# Fitting a minibinder to an AraC family regulator

How does a small helical protein cover a surface where tyrosine, leucine and phenylalanine lie among charged side chains and exposed loop backbone? Burying the nonpolar groups is generally favorable, but their polar neighbors lose water in the process and need new partners. That is the problem this site on an AraC family transcriptional regulator from Limosilactobacillus poses for a 63-residue minibinder. All structures and binding effects here are computed predictions, not experimental measurements.

Target sequence: MFMNKYINSKNVNAQSDFPYLVLDVINHHANPINPGFSVMHWHSDLQFIYVLKGTVQIKVLEKTKYLSAGDGAFINQNVVHQVIHQNNSHYRSFIFPSYFLEFYFGGPTQRLVEDLTLKSNLELIKFKSAGKWSTICKELNRLSLLFVNDRHQRLYPYEVLTTLVNIFLELQKRVSLPQQQQDSISKIRITAMLNYIQENYPQKITLAELAKSANISKAECNRCFHNILQTSPYKYLLEYRLSKGAELLKRTELPISVIANQVGFGQASQFGKYFKAKTNLTPFQFRKE

Starting binder: MLTKEDKEDLKESAKDLKEAKSLEEVRAIFFMYFAQPGGSPEAQEAGLKIFEYYAKKFKERNK

Backbone model:
């Protein structure tokens, strides 16, 4: 059902002075609440995962990896993924913007981060707790313990940042980065268009405007969405708006007509029609359920 | 009355609808061209007829 399928899951701490998010997920419940965490989604932030108990499954398009307690993973920015819990699982996600690792605009560390996160086709790495990844798994455990024991301490931001730098340094030492300039350009293009949708979805968006946001043609826009996201820009925008509408239906008492307008439908009747076609429930029924 | 932009949208949507591979895609194309804010009722009505034409083949196949 599309309601479990947020396409873009924003960092809830993005507006704070330290935009680092730890999702503490026990079975199916995330703390803090993060809409879309449990469905196929993406975000512009980098993500590490550490499994404390049980097993989880990470799905990236057609690829699937299973993680057990003590294992970790890296998910690159703008990668569509889903973390599927198994019964009696506990994991933490560590979500942060790439500039935490870039330090200086125009500097060599920015280039190193961009080579991995933008200019490569790297999507997902599983860190098995033994072998060459054991050092990274120990540092992920350290991040997990910092969150539990030290998140209110004055130096917590430095402890987090130094740990993330260590993890990323060890990651850089172990990953062979393919030089695929075409793939990197496609990631930059799709990222620009997804950001345009995120910033403008309450208003009309034409395919021409979307393509212009990435300095490409309408035909290339269609190709980027199909190649990278396995969907059309038409379907993506519609589903994005419906998921935002579903969030407002649950979190507010706003009239359905107000919600429809706020999420970019021209008429409340159209919102109701598309919402029912996708969920099999009217907006009113969905709100009550 | 239909504007020049409305007529262009109808033509562009028909091209996209011809290549659509599912009823879900047909619905999403209709939305992009005709169901966002600022659309005219005349364009939406005309677009709905085009949508119904292309949607029919998927309804018949999916039975």
């Amino acid at each position: 059902m599309f309601m479990n399928k947020y396409i873009n899951s924003k960092n809830v701490n993005a507006q704070s002075d330290f935009p680092y998010l730890v999702l503490d997920v026990i079975n199916h419940h995330a703390n803090p609440i993060n809409p879309g965490f449990s469905v196929m989604h993406w975000h512009s932030d980098l993500q590490f995962i550490y499994v404390l108990k049980g097993t989880v499954q990470i799905k990236v398009l057609e690829k699937t990896k299973y993680l057990s307690a003590g294992d970790g993973a890296f998910i690159n920015q703008n990668v569509v993924h889903q973390v599927i819990h198994q019964n009696n699982s506990h994991y933490r996600s560590f979500i942060f913007p790439s500039y935490f690792l870039e330090f200086y605009f125009g500097g060599p560390t920015q280039r190193l981060v961009e080579d991995l996160t933008l200019k490569s086709n790297l999507e997902l790495i599983k860190f098995k707790s033994a072998g060459k990844w054991s050092t990274i798994c120990k540092e992920l455990n350290r991040l997990s313990l910092l969150f539990v024991n030290d998140r209110h301490q004055r130096l917590y931001p430095y402890e987090v940042l130094t740990t993330l730098v260590n993890i990323f340094l060890e990651l850089q030492k172990r990953v062979s980065l393919p030089q695929q300039q075409q793939d990197s350009i496609s990631k930059i293009r799709i990222t620009a268009m997804l950001n345009y949708i995120q910033e403008n979805y309450p208003q009309k968006i034409t395919l021409a405007e979307l393509a212009k946001s990435a300095n490409i043609s309408k035909a290339e826009c269609n190709r980027c969405f199909h190649n990278i996201l396995q969907t059309s820009p038409y379907k993506y925008l519609l589903e994005y708006r419906l998921s935002k509408g579903a969030e407002l239906l649950k979190r507010t008492e706003l009239p359905i007509s107000v919600i429809a307008n706020q999420v970019g439908f021209g008429q409340a009747s159209q919102f109701g029609k598309y919402f029912k076609a996708k969920t099999n429930l009217t907006p009113f029924q969905f709100r009550k359920e | 009355m239909l504007t020049k932009e409305d007529k262009e949208d109808l033509k562009e949507s028909a091209k996209d609808l011809k290549e659509a591979k599912s009823l879900e895609e047909v619905r999403a194309i209709f939305f992009m061209y005709f169901a966002q804010p600022g659309g005219s009722p005349e364009a939406q009505e005309a677009g709905l007829k085009i949508f119904e034409y292309y949607a029919k083949k998927f309804k018949e196949r999916n039975k």

Each variant is made from, and compared with, the working design, meaning the best one so far.

## Helix 2 and the loop that follows

Gln36Leu is predicted to destabilize the complex severely. Binder Gln36, in the loop after helix 2, lies against target Lys204 and Arg241 and hydrogen-bonds to Arg241 and the backbone of Ile205. With leucine, the binder cannot be placed reliably. Leucine is similar in size but has no amide, so the missing hydrogen bonds are a likely cause. Gln36 stays.

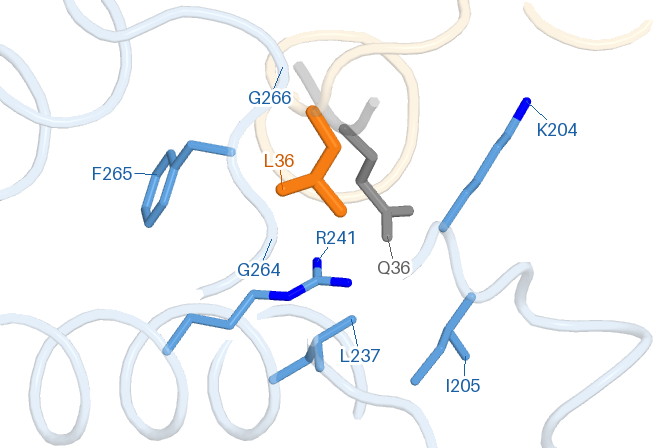
Gln36Leu overlaid on the earlier pose near target Lys204, Ile205 and Arg241, with the old side chain gray, the new one orange and target residues blue. Here and below, any dashes link polar atoms that lie close in one sampled model; the text goes by what most predictions agree on, which may be fewer bonds.

Met32Phe, in helix 2, is predicted to stabilize the complex. The methionine contacts target Tyr234 and Leu237; the phenylalanine keeps those partners and also reaches Thr206 and Leu207. A broad, rigid ring probably fills this largely nonpolar patch better than a flexible chain. This variant becomes the working design.

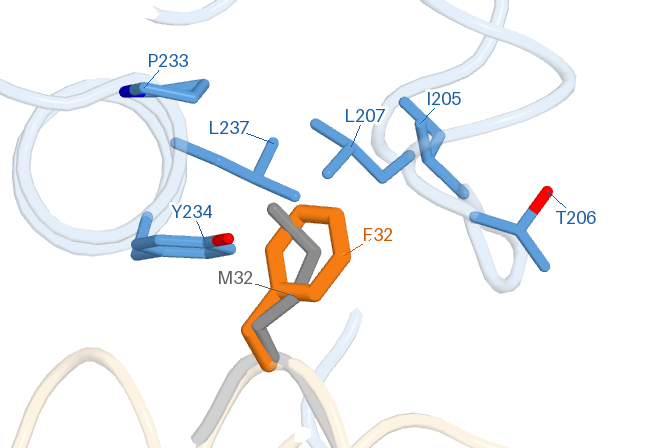
Met32Phe beside target Thr206, Leu207, Tyr234 and Leu237.

For Phe32Gly, the prediction is strong destabilization. The ring that spanned target Leu207, Tyr234 and Leu237 is gone, and no dependable binding arrangement emerges. Together with the previous variant, this suggests that the position needs nonpolar bulk, though glycine may also weaken the helix. Phe32 is retained.

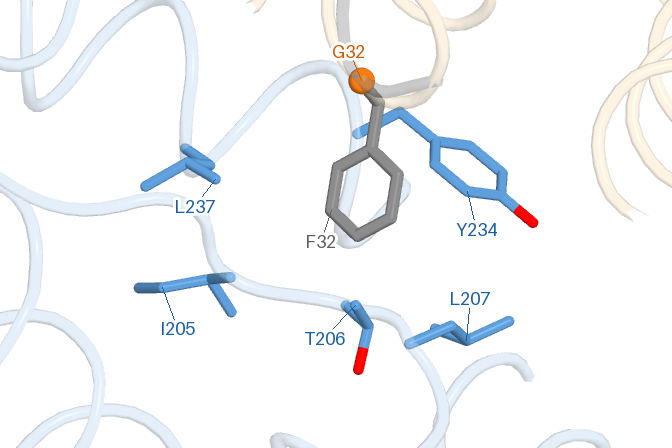
Phe32Gly superimposed on the earlier pose, with target Leu207, Tyr234 and Leu237.

Glu24Arg is predicted to make the complex much less stable. Near the start of binder helix 2, Glu24 forms a salt bridge with target Lys235 while sitting close to the like-charged Glu239. Arginine could in principle pair with Glu239, yet the binder's position becomes uncertain. Trading attraction to Lys235 for repulsion plausibly outweighs any such benefit, and the glutamate stays.

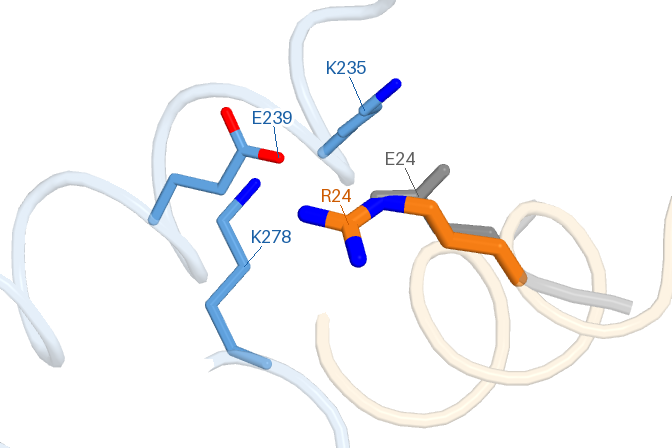
Glu24Arg placed on the earlier pose, near target Lys235, Glu239 and Lys278.

Phe31Val leaves predicted stability about the same. On helix 2, Phe31 touches target Leu238, Arg241, Phe265 and Tyr274, of which valine reaches only Leu238 and Tyr274. Elsewhere, binder Ala35 gains contact with target Gln270, and binder Arg27 loses its backbone hydrogen bond to Tyr274. The contacts do not clearly explain why these losses cost so little. With no gain, the working design keeps Phe31.

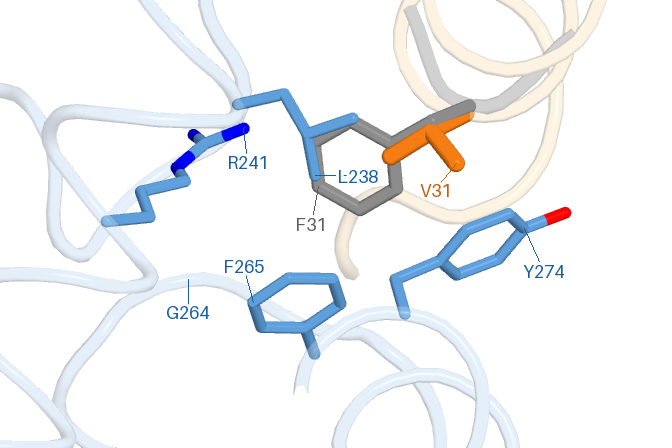
Phe31Val among target Leu238, Arg241, Phe265 and Tyr274.

## Acidic side chains on helices 1 and 2

Glu12Ala is expected to destabilize the complex. Glu12, on binder helix 1, forms a salt bridge with target Lys218, whereas the alanine only grazes target Asn222 and the binder sits differently. The charge pair may help orient the binder at this stage, although the shift makes a single cause hard to isolate. The mutation is dropped.

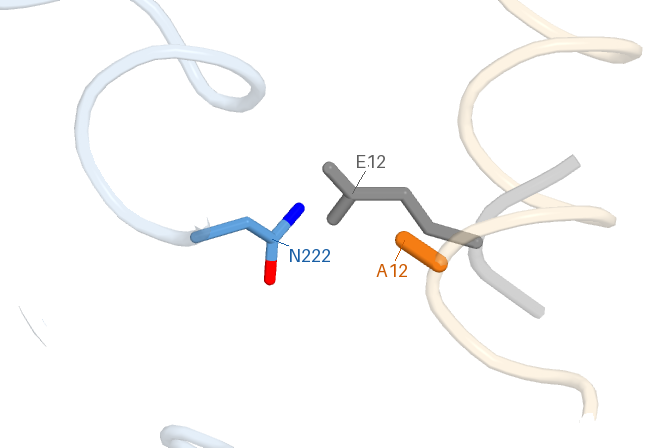
Glu12Ala near target Asn222, with the old binder overlaid on the new pose.

With Glu24Gln, the modelled complex is destabilized. Glutamine keeps roughly the shape of glutamate and removes the like-charge pairing with target Glu239, but it loses the Lys235 salt bridge and makes no persistent target contact. Neutralizing this position costs less than reversing its charge, which points to the negative charge as the useful feature. Glu24 remains.

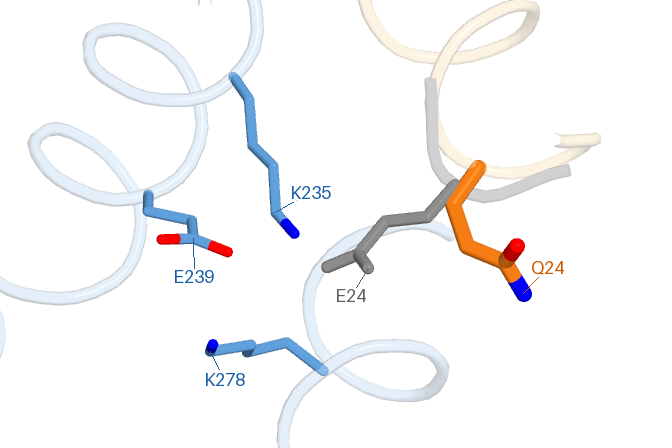
Glu24Gln with target Lys235, Glu239 and Lys278.

## Along helix 2 and over to helix 3

Ala35Met is predicted to stabilize the complex. At the end of helix 2, Ala35 makes a backbone-to-backbone hydrogen bond with target Gly266. Methionine rests against target Gln270, and its longer reach probably covers surface that alanine leaves open. The backbone bond is not seen in this variant, which becomes the working design.

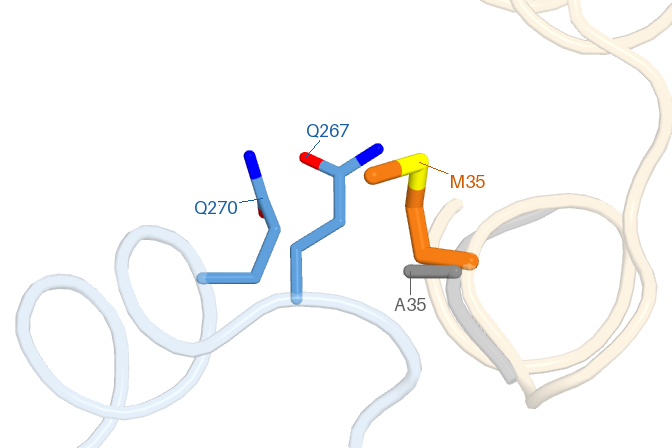
Ala35Met next to target Gln267 and Gln270.

Val26Met brings a predicted stabilization and is carried forward. Neither side chain at this helix 2 position makes lasting contact with the target, so the interface contacts do not explain the gain. Methionine generally suits a helix better than the beta-branched valine, which makes an effect on the binder's own fold one possibility.

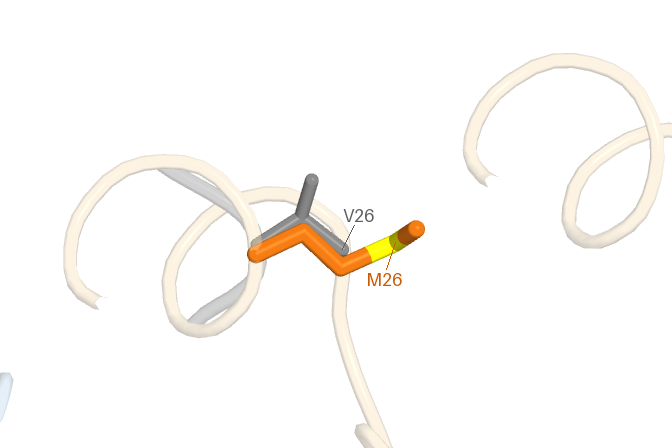
Val26Met, with no target residue near enough to be shown.

Arg27Ala has essentially no effect on computed stability. The hydrogen bond to target Tyr274 comes from this residue's backbone, and alanine makes it too. The arginine side chain therefore seems to add little, but replacing it gains nothing, so Arg27 stays.

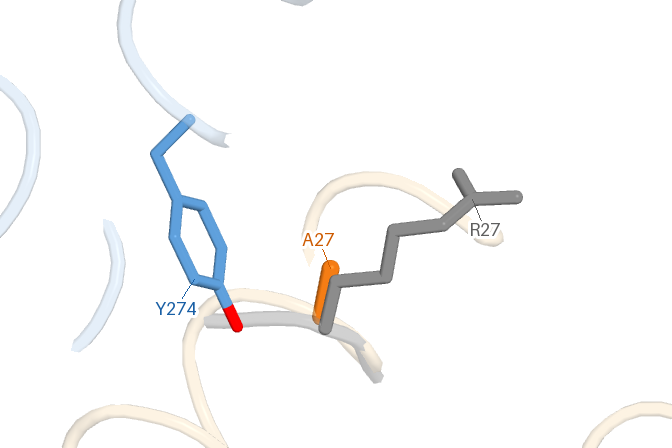
Arg27Ala beside target Tyr274.

Met35Phe is predicted to be roughly neutral. In the current working design, Met35 has both the backbone bond to target Gly266 and the contact with Gln270. Phenylalanine preserves these and adds Gln267, while binder Phe32 picks up target Ile205 and binder Pro37 picks up target Gln203. Extra contact does not automatically improve the prediction, and Met35 is kept.

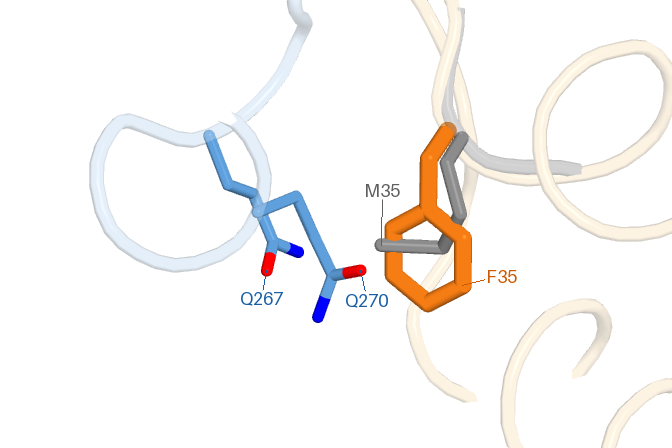
Met35Phe alongside target Gln267 and Gln270.

Met35Leu/Phe51Lys is predicted to stabilize the complex. Leucine retains the methionine's interactions with target Gly266 and Gln270 and also meets Tyr274, whose ring is a reasonable partner for a branched aliphatic chain. Binder position 51, in helix 3, has no consistent target contact as either phenylalanine or lysine. The gain could come from the new packing, from a change within the binder, or from both, since neither mutation is tested alone. Both enter the working design.

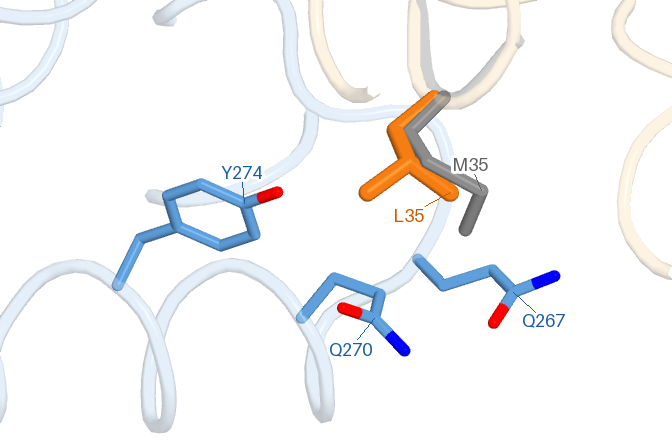
Met35Leu with target Gln267, Gln270 and Tyr274.

## The early turns of helix 2 and the loop beyond the helix

Glu25Met/Ala28Gly gives a large predicted destabilization. Binder Glu25 hydrogen-bonds to target Ser232 and lies along Lys235, while methionine contacts Tyr234 instead. Binder Ala28 nestles against target Tyr234 and Lys235, but glycine only brushes Tyr234. The backbone bond from binder Arg27 to target Tyr274 also disappears. A lost polar contact, poorer packing and a more flexible helix could all contribute, and the mutations' effects cannot be separated. Neither is kept.

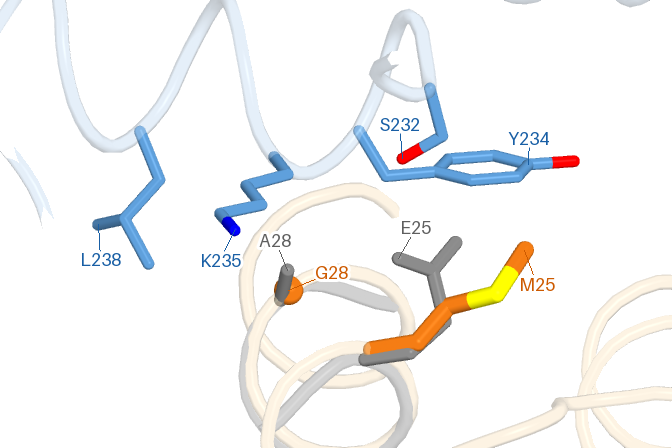
Glu25Met/Ala28Gly facing target Ser232, Tyr234 and Lys235.

Gln36Ser is predicted to destabilize the complex sharply. Serine still touches target Lys204 but lacks the glutamine's hydrogen bonds to Ile205 and Arg241, and a new contact between binder Pro37 and target Gly266 does not compensate. Leucine offered bulk without polarity, and serine offers polarity without reach, so the site apparently needs both. Gln36 stays.

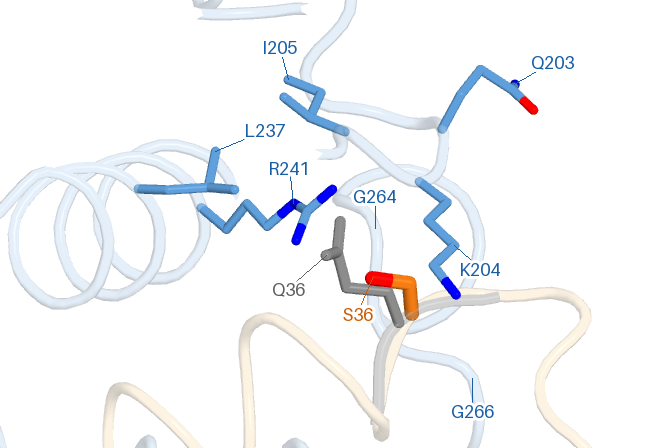
Gln36Ser near target Lys204, Ile205, Arg241 and Gly266.

Glu24Phe destabilizes the modelled complex. The ring lies against target Lys235, Leu238 and Glu239, and binder Arg27 gains packing with target Tyr274. However, the salt bridge to Lys235 is lost, as is one between binder Asp9 and target Lys204. In line with the arginine and glutamine variants, the negative charge appears hard to replace, and the mutation is discarded.

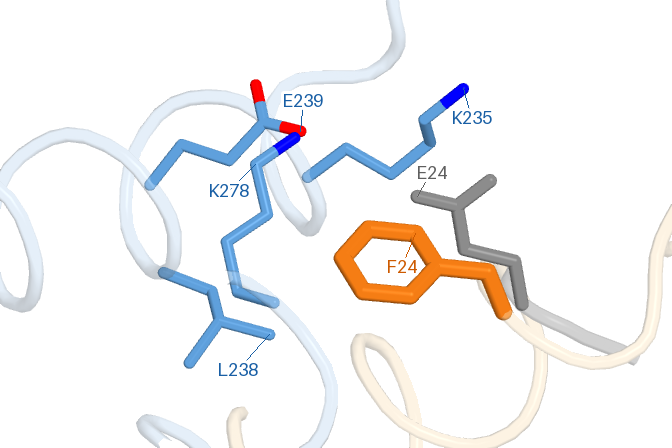
Glu24Phe beside target Lys235, Leu238 and Glu239.

## The whole interface

The best design carries Val26Met/Met32Phe/Ala35Leu/Phe51Lys. It is predicted to form a far more stable complex than the starting binder, and its interface is modelled with confidence.

Final binder: MLTKEDKEDLKESAKDLKEAKSLEEMRAIFFFYFLQPGGSPEAQEAGLKIKEYYAKKFKERNK

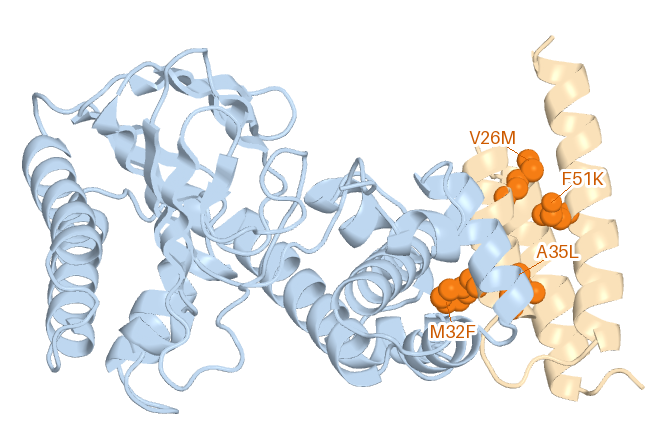
The final complex, with the target pale blue, the binder pale orange and side chains that differ from the start as orange spheres.

The predictions favor a nonpolar face on helix 2, flanked by specific polar contacts. Binder position 32 does best with an aromatic ring against target Leu207, Tyr234 and Leu237. Position 35 favors a hydrophobic side chain larger than alanine near target Gln270, with leucine tested only alongside Lys51. Away from the interface, methionine is preferred to valine at 26. There is more freedom at 27 and 31, which tolerate alanine and valine respectively.

On the flanks, the predictions favor glutamine at 36, bonding to target Arg241 and the Ile205 backbone, and glutamate at 24, pairing with target Lys235. Glutamate also beats alanine at 12, although its salt bridge is absent from the final interface. The changes to avoid are removing these acids, replacing the Gln36 amide, stripping position 32 to glycine, and the Glu25Met/Ala28Gly pair.